Mutations in an antibody Fv directed at a putative Mu-like phage protein

The target was a putative Mu-like phage protein from bacteria, or possibly one domain of it, with the sequence: MQNKIIEEKDNKYTVIKLSDDKEIKIRHPKGRDLRFAMSGAKTDEAALTFRLASNLTCLSEAELDELEAKDCANILKEVSSFLA

The starting heavy and light variable domains, each numbered sequentially along its chain, were: VH: QVQLVQSGAEVKKPGASVKVSCKAFGYNFRKSFIHWVRQAPGQGLEWVGWIMIVINLPNYAQKFQGRVTMTRDTSISTAYMELSRLRSDDTAVYYCARELLKDDFLDIWGQGTMVTVSS VL: DIQMTQSPSSVSASVGDRVTIACRASESIGSDLNWYQQRPGKAPQLLIYAASNLQSGVPSRFSGSGSGTDFTLTINSLQPEDFATYYCQQYHSVNFTFGGGTKLEIK

Computed backbone of the complex, before any changes:
């Protein structure tokens, strides 16, 4: 299922549906988001992407850790598309 | 032409390890997963795992946890699967297959690599 | 893991026949099901994605239906090139699983 894109104020979001049918918004990053995610990360691309996902979803890393594995993977899939 | 080209057949003894490669051509390798799927002679398809290329994040079927490692080298557009502590029932053709990040299916498959484990 | 059960395990049919192949999931998977065809000695090829969508280049005699736990692949008017093994595969879980396969043989 293709995720929809919405605009609110000055931001674009990709909306994805989680396994419990709730929707989550992933804010499209700006350069600032990438810079902040990189400031605490080593060269570990997965750790950087997880930190970026936390910022873009407004979910803490602990909240991301508690998602169903498929839901977390789908979030990381969308966030990774911004890095590719 | 989009294609995945795998390394050649391997013959191994029980207890050894094997590392199979899968080189991608004709598309943005980073914007994909590479899945590994095996097929024992005369048997069905068995999913081994995937690796999300851009973030180097693998995920393995429970059966293979602790024995399989999936890696990649984006500089040469190549994914790898290493299976350790081989036993005779690991004898199979091992396929790599592509899932684009925008998709949810395996649309391009490699030719397969026969791994034979015998004493 | 979500278990996928295919039936029958094999079927004999003639050119021109209509064949249906069933796939059942151990829990509801919505429409998160793909179908693959594997000809003897070849790698699998995608036929149908998301339960009912034909992949580009797949003949219209193939169709998929179902949702939840019960899915069907239908081949209308079998052709000689359709004698192959067919696999369903779920992607509802982060861990993919395939059905056991259905071998379609010439009678």
């Amino acid at each position: 299922m293709q995720n929809k894109i919405i605009e609110e104020k000055d931001n674009k979001y990709t909306v994805i549906k989680l396994s419990d049918d709730k929707e989550i918004k992933i804010r499209h990053p700006k350069g600032r988001d990438l810079r902040f995610a990189m400031s605490g990360a080593k060269t570990d691309e997965a750790a950087l992407t997880f930190r970026l996902a936390s910022n873009l979803t407004c979910l803490s890393e602990a909240e991301l850790d508690e998602l169903e594995a498929k839901d977390c993977a789908n979030i990381l899939k969308e966030v990774s598309s911004f890095l590719a | 032409q989009v294609q995945l080209v795998q390394s050649g057949a391997e013959v191994k003894k029980p207890g050894a390890s094997v590392k199979v490669s899968c080189k991608a051509f004709g598309y943005n390798f980073r914007k994909s997963f590479i899945h590994w799927v095996r097929q024992a002679p005369g048997q069905g398809l068995e999913w081994v795992g995937w690796i999300m290329i851009v973030i180097n994040l693998p995920n393995y079927a429970q059966k293979f946890q602790g024995r399989v490692t999936m890696t990649r080298d984006t500089s040469i557009s190549t994914a790898y699967m290493e299976l350790s502590r081989l036993r005779s029932d690991d004898t199979a053709v091992y396929y790599c297959a592509r899932e684009l990040l925008k998709d949810d299916f395996l649309d391009i498959w490699g030719q397969g690599t026969m791994v034979t484990v015998s004493s | 893991d979500i278990q996928m059960t295919q039936s029958p395990s094999s079927v004999s049919a003639s050119v021109g026949d209509r064949v249906t192949i069933a796939c059942r999931a151990s829990e509801s998977i919505g429409s998160d099901l793909n179908w693959y065809q594997q000809r003897p000695g070849k790698a699998p090829q995608l036929l149908i994605y998301a339960a009912s969508n034909l992949q580009s280049g797949v003949p219209s005699r193939f169709s998929g239906s179902g949702s939840g736990t019960d899915f069907t692949l239908t081949i209308n008017s079998l052709q000689p090139e359709d004698f192959a093994t067919y696999y369903c595969q779920q992607y509802h879980s982060v861990n993919f699983t395939f059905g056991g396969g259905t071998k379609l043989e010439i009678k």

All structures and outcomes were computed rather than measured, each effect being derived from a comparison of predicted interfaces.

With heavy F33M and V54A, the predicted hold of the antibody on the target tightened. In CDR-H1, methionine lay against target K77 as phenylalanine had, while in CDR-H2, alanine only grazed target E45 and S80, where valine had rested on the latter. Heavy I55 gained a backbone hydrogen bond with target A46 and heavy D104 a salt bridge with target K70, although the backbone of heavy D103 lost its bond to target K77. Slimmer side chains may have let the loops settle differently, but neither mutation was tested alone. This variant became the current lead.

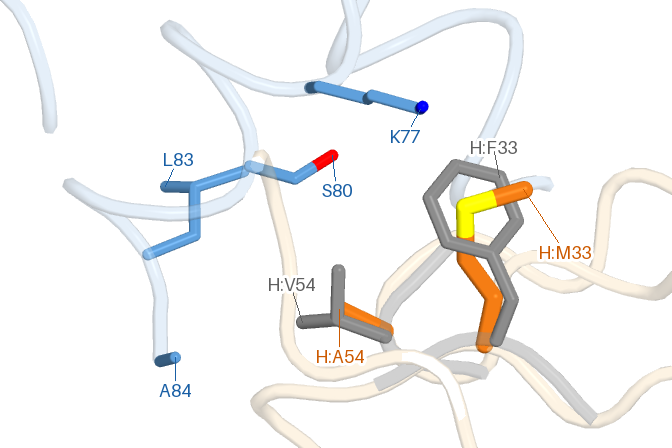
Heavy F33M and V54A near target K77, S80, L83 and A84, with old side chains in gray, new ones in orange and target residues in blue. In every panel, a dashed line is a polar contact in that particular model; the text goes by what most predictions agree on, which may be fewer bonds.

With light S93F and V94L, the antibody was expected to bind less avidly than the current lead. The phenylalanine in CDR-L3 remained as marginal to target K70 as the serine had been. Valine had fitted against target A69 and K70, whereas leucine kept only A69, so the added bulk brought no added packing. Both mutations were dropped.

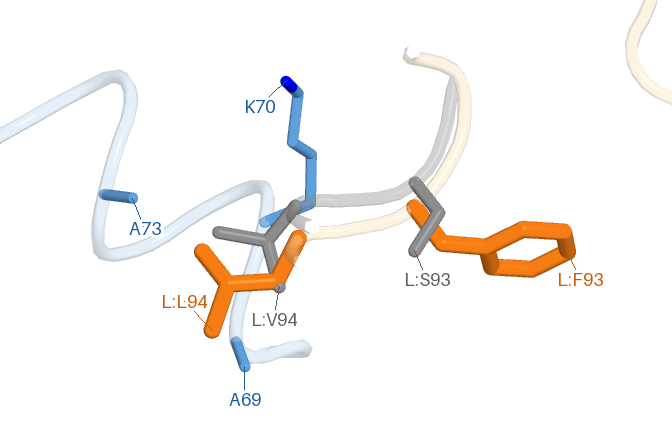
Light S93F and V94L with target A69, K70 and A73.

The variant carrying heavy N56V and light V94A lost predicted affinity and was set aside. Heavy position 56 skimmed target E45 both before and after, while the short light A94 retained target A69 but gave up K70. The backbone bond between heavy I55 and target A46 also disappeared. A new salt bridge from heavy R30 to target E45 and packing of heavy W50 against target A73 apparently did not compensate.

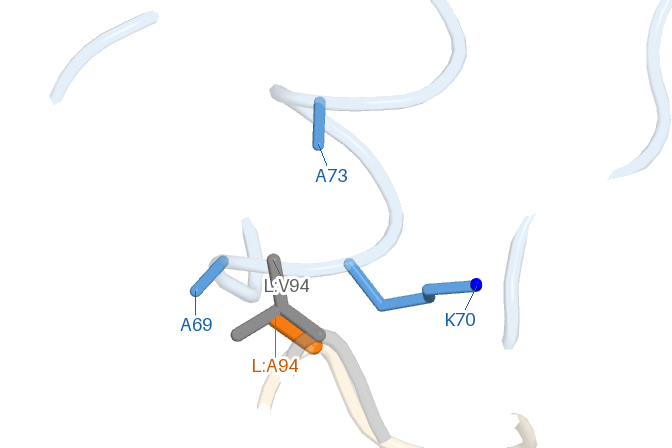
Light V94A beside target A69, K70 and A73.

With heavy D103E and light V94E in place, modelled binding was far weaker than for the current lead. Neither acid at heavy position 103 made a steady contact, and light E94 still lay against target A69 and K70. Heavy L101 lost target S81, while heavy R30 gained a salt bridge with target E45. These shifts hardly explained so large a decline, although pressing a carboxylate against the target without forming a salt bridge may have carried a desolvation cost.

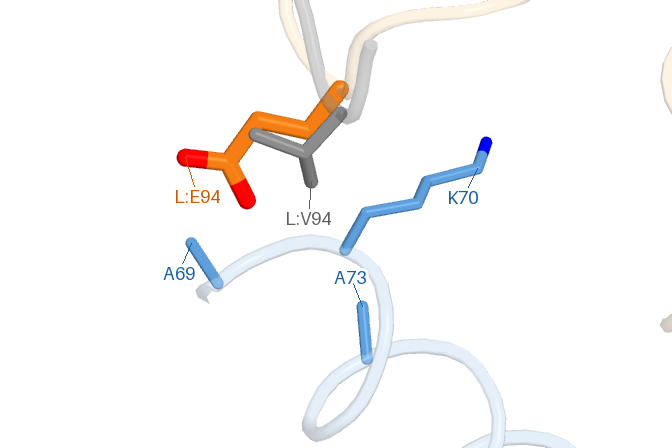
Light V94E with target A69, K70 and A73.

Light S93W with V94E compared very poorly with the current lead in the predictions. The complex could not be placed reliably, so it was unclear what replaced the contacts of light V94 with target A69 and K70. The glutamate shared with the preceding variant was a plausible cause, but the bulky tryptophan could also have contributed.

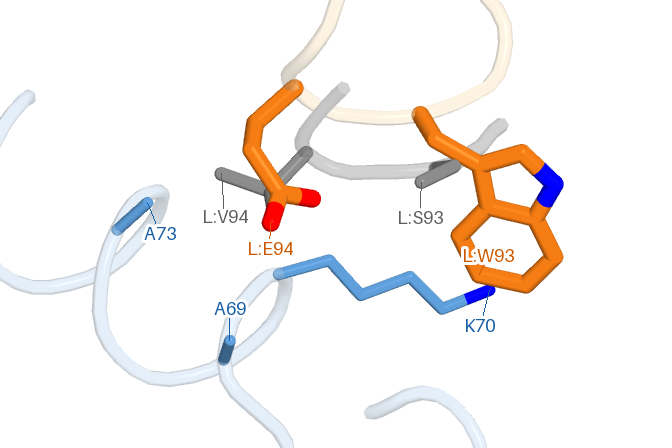
Light S93W and V94E with target A69, K70 and A73.

With light F96Y alone, the computed grip on the target grew firmer. Tyrosine adds a hydroxyl to the ring, yet it only brushed target K70, as phenylalanine had. Elsewhere, heavy R30 gained a hydrogen bond to the backbone of target L83, heavy M52 reached target S80, and the heavy D103 backbone regained its bond to target K77. The bond from heavy I55 to target A46 was lost, as were salt bridges from heavy K102 and D104 to target E78 and K70, respectively. The benefit therefore seemed indirect, and the mutation joined the current lead.

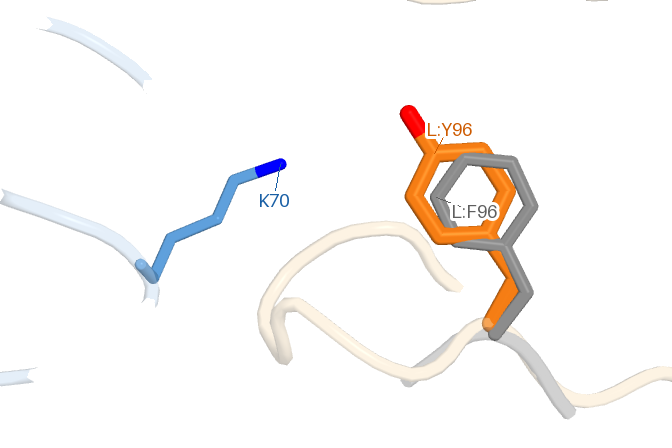
Light F96Y beside target K70.

With heavy M52L and L57K, the antibody was predicted to bind far less avidly. Methionine had stretched across target L76, K77 and S80, but the branched leucine met only L76. The lysine made no steady contact where heavy L57 had grazed target L76. Heavy R30 also let go of target L83 and A84, and heavy I55 of target S80. Reduced reach, a charge near a nonpolar patch, or both could have been responsible.

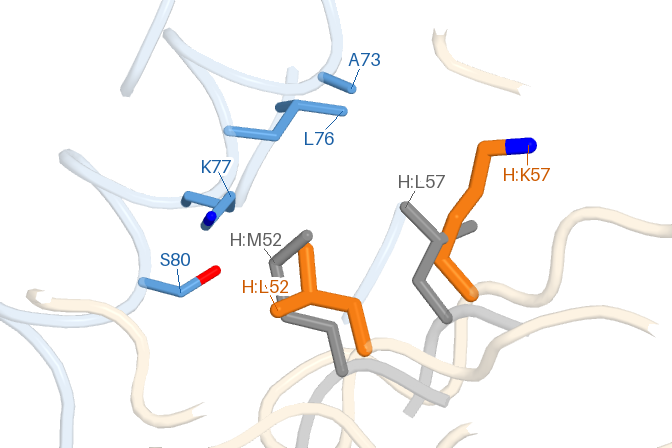
Heavy M52L and L57K with target A73, L76, K77 and S80.

The heavy L100V variant lost affinity in the prediction. The leucine in CDR-H3 had made glancing contact with target K77, which the shorter valine did not sustain. Heavy D103 lost its backbone bond to that lysine, while heavy K102 paired with target E78. This suggested that the leucine helped to position the loop.

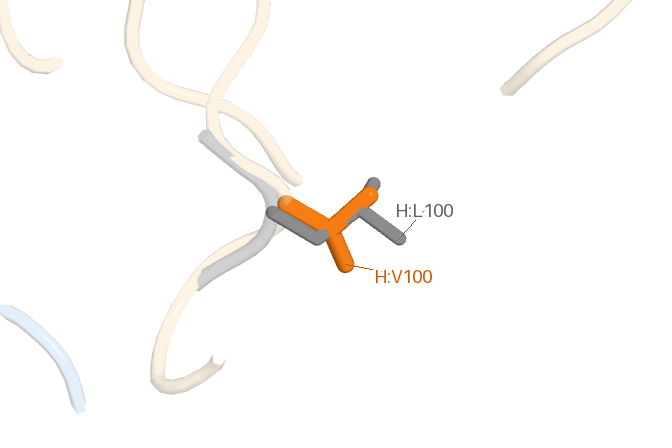
Heavy L100V, with no target residue close enough to be drawn.

With heavy K31R and L101K in place, computed binding was much weaker than for the current lead. Heavy K31 had rested on target A84, whereas arginine only skirted S81 and A84. Heavy L101 had covered target S80 and S81; lysine shifted to K77 and S81 and formed a salt bridge with target E78. That ion pair came alongside the loss of heavy R30 from target L83 and A84 and of heavy M52 from target S80, suggesting that the fit at this end of the helix mattered more.

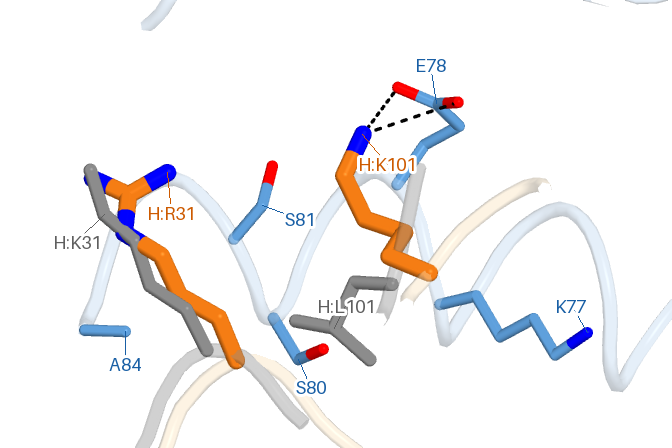
Heavy K31R and L101K with target K77, E78, S80, S81 and A84.

Set against the current lead, heavy W50S with light V94E was predicted to be worse. Serine removed the faint contact of the tryptophan with target A73, and glutamate kept the contact of the valine with target A69 but not K70. Heavy M52 also left target S80. Glutamate had now accompanied a decline with each of three different partners, which implicated it without isolating it.

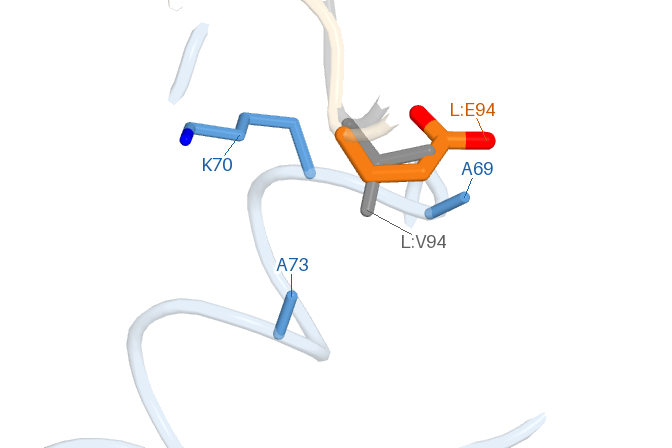
Light V94E near target A69, K70 and A73.

With heavy A54L, the modelled hold on the target was essentially unchanged. Alanine had been at the fringe of target E45, S80 and A84, whereas leucine nestled against S80, L83 and A84. However, heavy R30 and M52 lost their contacts with those same residues, so the leucine appeared to substitute for its neighbours. The current lead retained alanine.

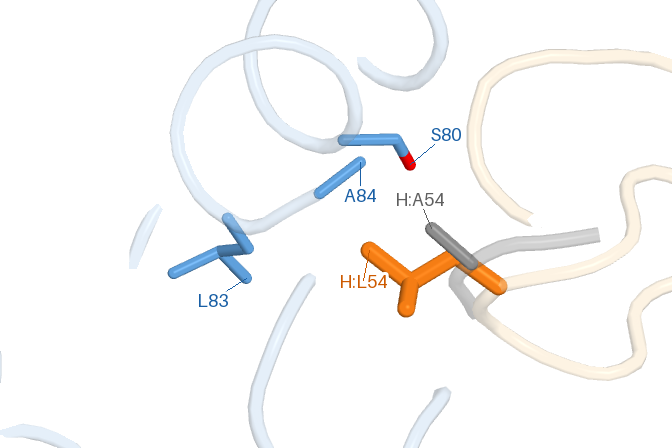
Heavy A54L with target S80, L83 and A84.

With heavy L100Y, the antibody was expected to bind less avidly. Tyrosine lacked the slight contact of leucine with target K77, and again heavy D103 lost its bond to K77 as heavy K102 paired with target E78. Heavy R30 also lost its bond to target L83, and heavy M52 its packing with target S80. Since a smaller and a larger residue both fared worse, the shape of leucine probably suited this loop.

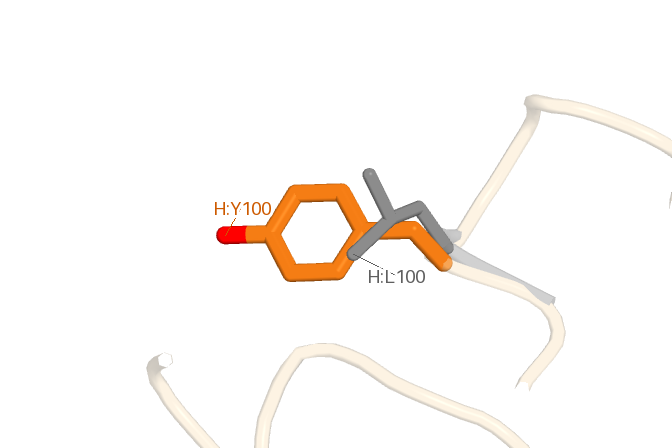
Heavy L100Y, with no target residue near enough to appear.

The light S93Y and V94Y variant lost a great deal of predicted affinity. No dependable arrangement of the complex emerged, so new contacts could not be assigned. Aromatic rings may have been too large for the space beside target A69 and K70, where valine had fitted.

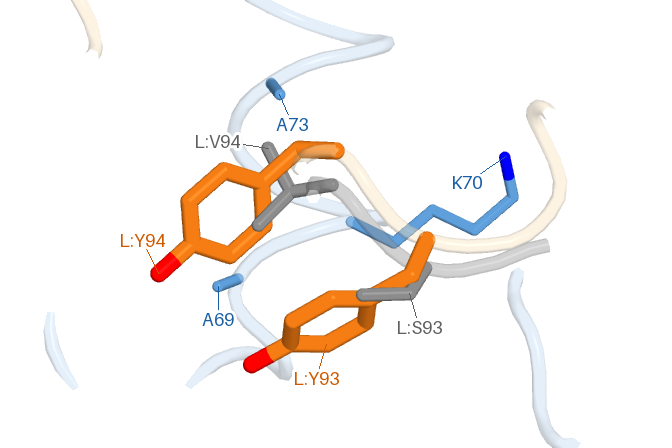
Light S93Y and V94Y with target A69, K70 and A73.

With heavy L101P and D104T in place, predicted binding fell far below that of the current lead. Proline met target K77 and S81 instead of S80 and S81. Threonine made no steady contact, forfeiting the salt bridge of the aspartate with target K77 and its hydrogen bond to the backbone of target M1. Heavy M52 gained target A73, but it and heavy I55 left target S80, and heavy R30 lost its bond to target L83. Both the missing charge and the backbone constraint of proline were plausible causes.

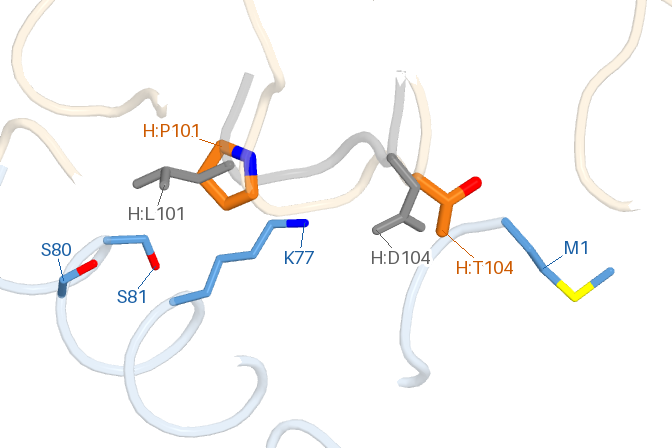
Heavy L101P and D104T with target M1, K77, S80 and S81.

With heavy K31A and L57Y, the computed hold on the target tightened. Alanine kept only a trace of the contact of lysine with target A84, but tyrosine settled against target L76, which leucine had scarcely reached. Heavy M52 exchanged target S80 for A73. A broad ring covering a nonpolar side chain was the likelier source of the gain, although the mutations were not separated. Both entered the current lead.

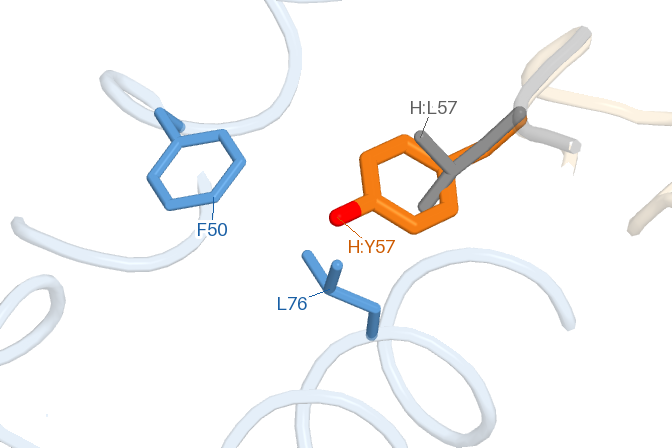
Heavy L57Y with target F50 and L76.

With heavy R30Y, the antibody was modelled as binding far less avidly. Tyrosine preserved the packing against target A84 but not the hydrogen bond of the arginine to the backbone of target L83, and heavy N56 lost a hydrogen bond to target E45. A long, positively charged donor probably suited the backbone carbonyl at the end of the helix better than a rigid ring did.

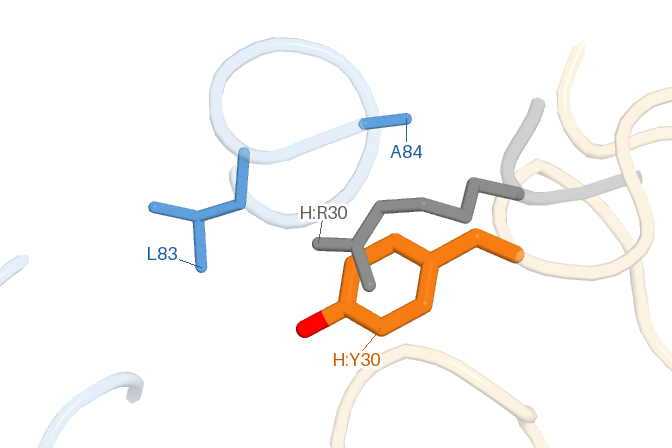
Heavy R30Y beside target L83 and A84.

The light Y91L and V94L variant suffered a large loss of predicted affinity. Light Y91 had made a backbone hydrogen bond to target K70, whereas its replacement had no steady contact. Light L94 maintained the packing with target A69 and K70, and heavy M52 lost target A73. The tyrosine ring may have held the backbone in position, although a cost from light V94L could not be excluded.

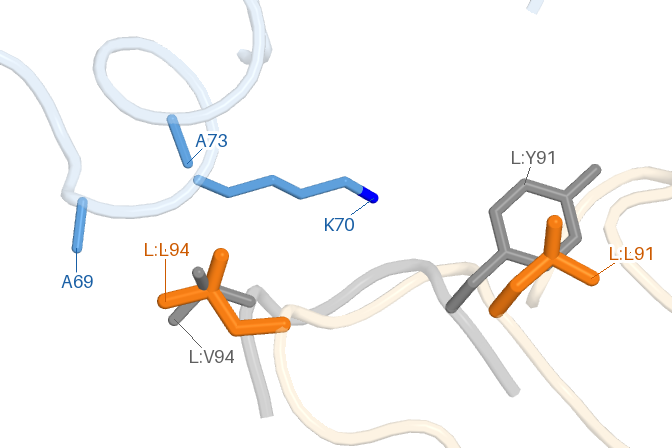
Light Y91L and V94L with target A69, K70 and A73.

The best design overall combined heavy K31A, F33M, V54A and L57Y with light F96Y. It was predicted to bind far better than the starting antibody, through a confidently modelled interface, and its sequence was: VH: QVQLVQSGAEVKKPGASVKVSCKAFGYNFRASMIHWVRQAPGQGLEWVGWIMIAINYPNYAQKFQGRVTMTRDTSISTAYMELSRLRSDDTAVYYCARELLKDDFLDIWGQGTMVTVSS VL: DIQMTQSPSSVSASVGDRVTIACRASESIGSDLNWYQQRPGKAPQLLIYAASNLQSGVPSRFSGSGSGTDFTLTINSLQPEDFATYYCQQYHSVNYTFGGGTKLEIK

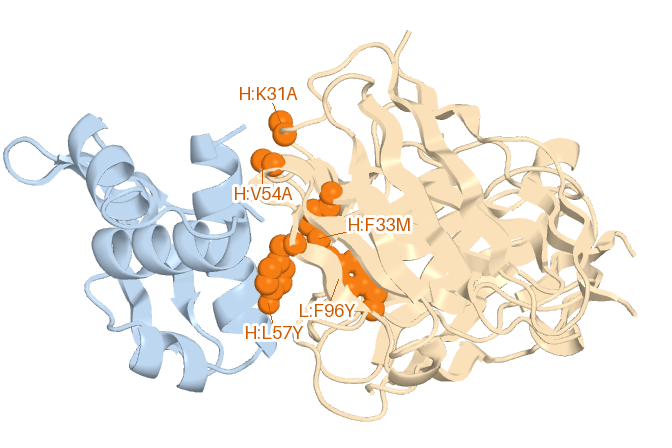
The final complex, with the target in pale blue, the antibody in pale orange and side chains that differ from the start as orange spheres.

Taken together, the predictions favored nonpolar coverage of the helical target surface from A69 to S81, supported by polar anchors. Flexible heavy M33 and M52 lay against target K77, aromatic heavy W50 and Y57 met target A73 and L76, and aliphatic heavy I55 and L101 covered target S80. Acidic heavy E99 and D104 paired with target K77, heavy N56 and R72 engaged target E45, and arginine at heavy position 30 bonded to the backbone of target L83. Near target K70, the preferred light chain had tyrosines at positions 91 and 96 and a compact valine at 94. Single mutations supported heavy R30, heavy L100 and light Y96 most directly, and showed that heavy position 54 accepted alanine or leucine.

The predictions disfavored tyrosine at heavy position 30 and valine or tyrosine at heavy position 100. On the less direct evidence of paired mutations, they also argued against replacing light Y91 or V94 or heavy M52, L101 or D104, and against an aromatic residue at light position 93 or lysine at heavy position 57. New salt bridges to target E78 did not make up for the contacts lost alongside them.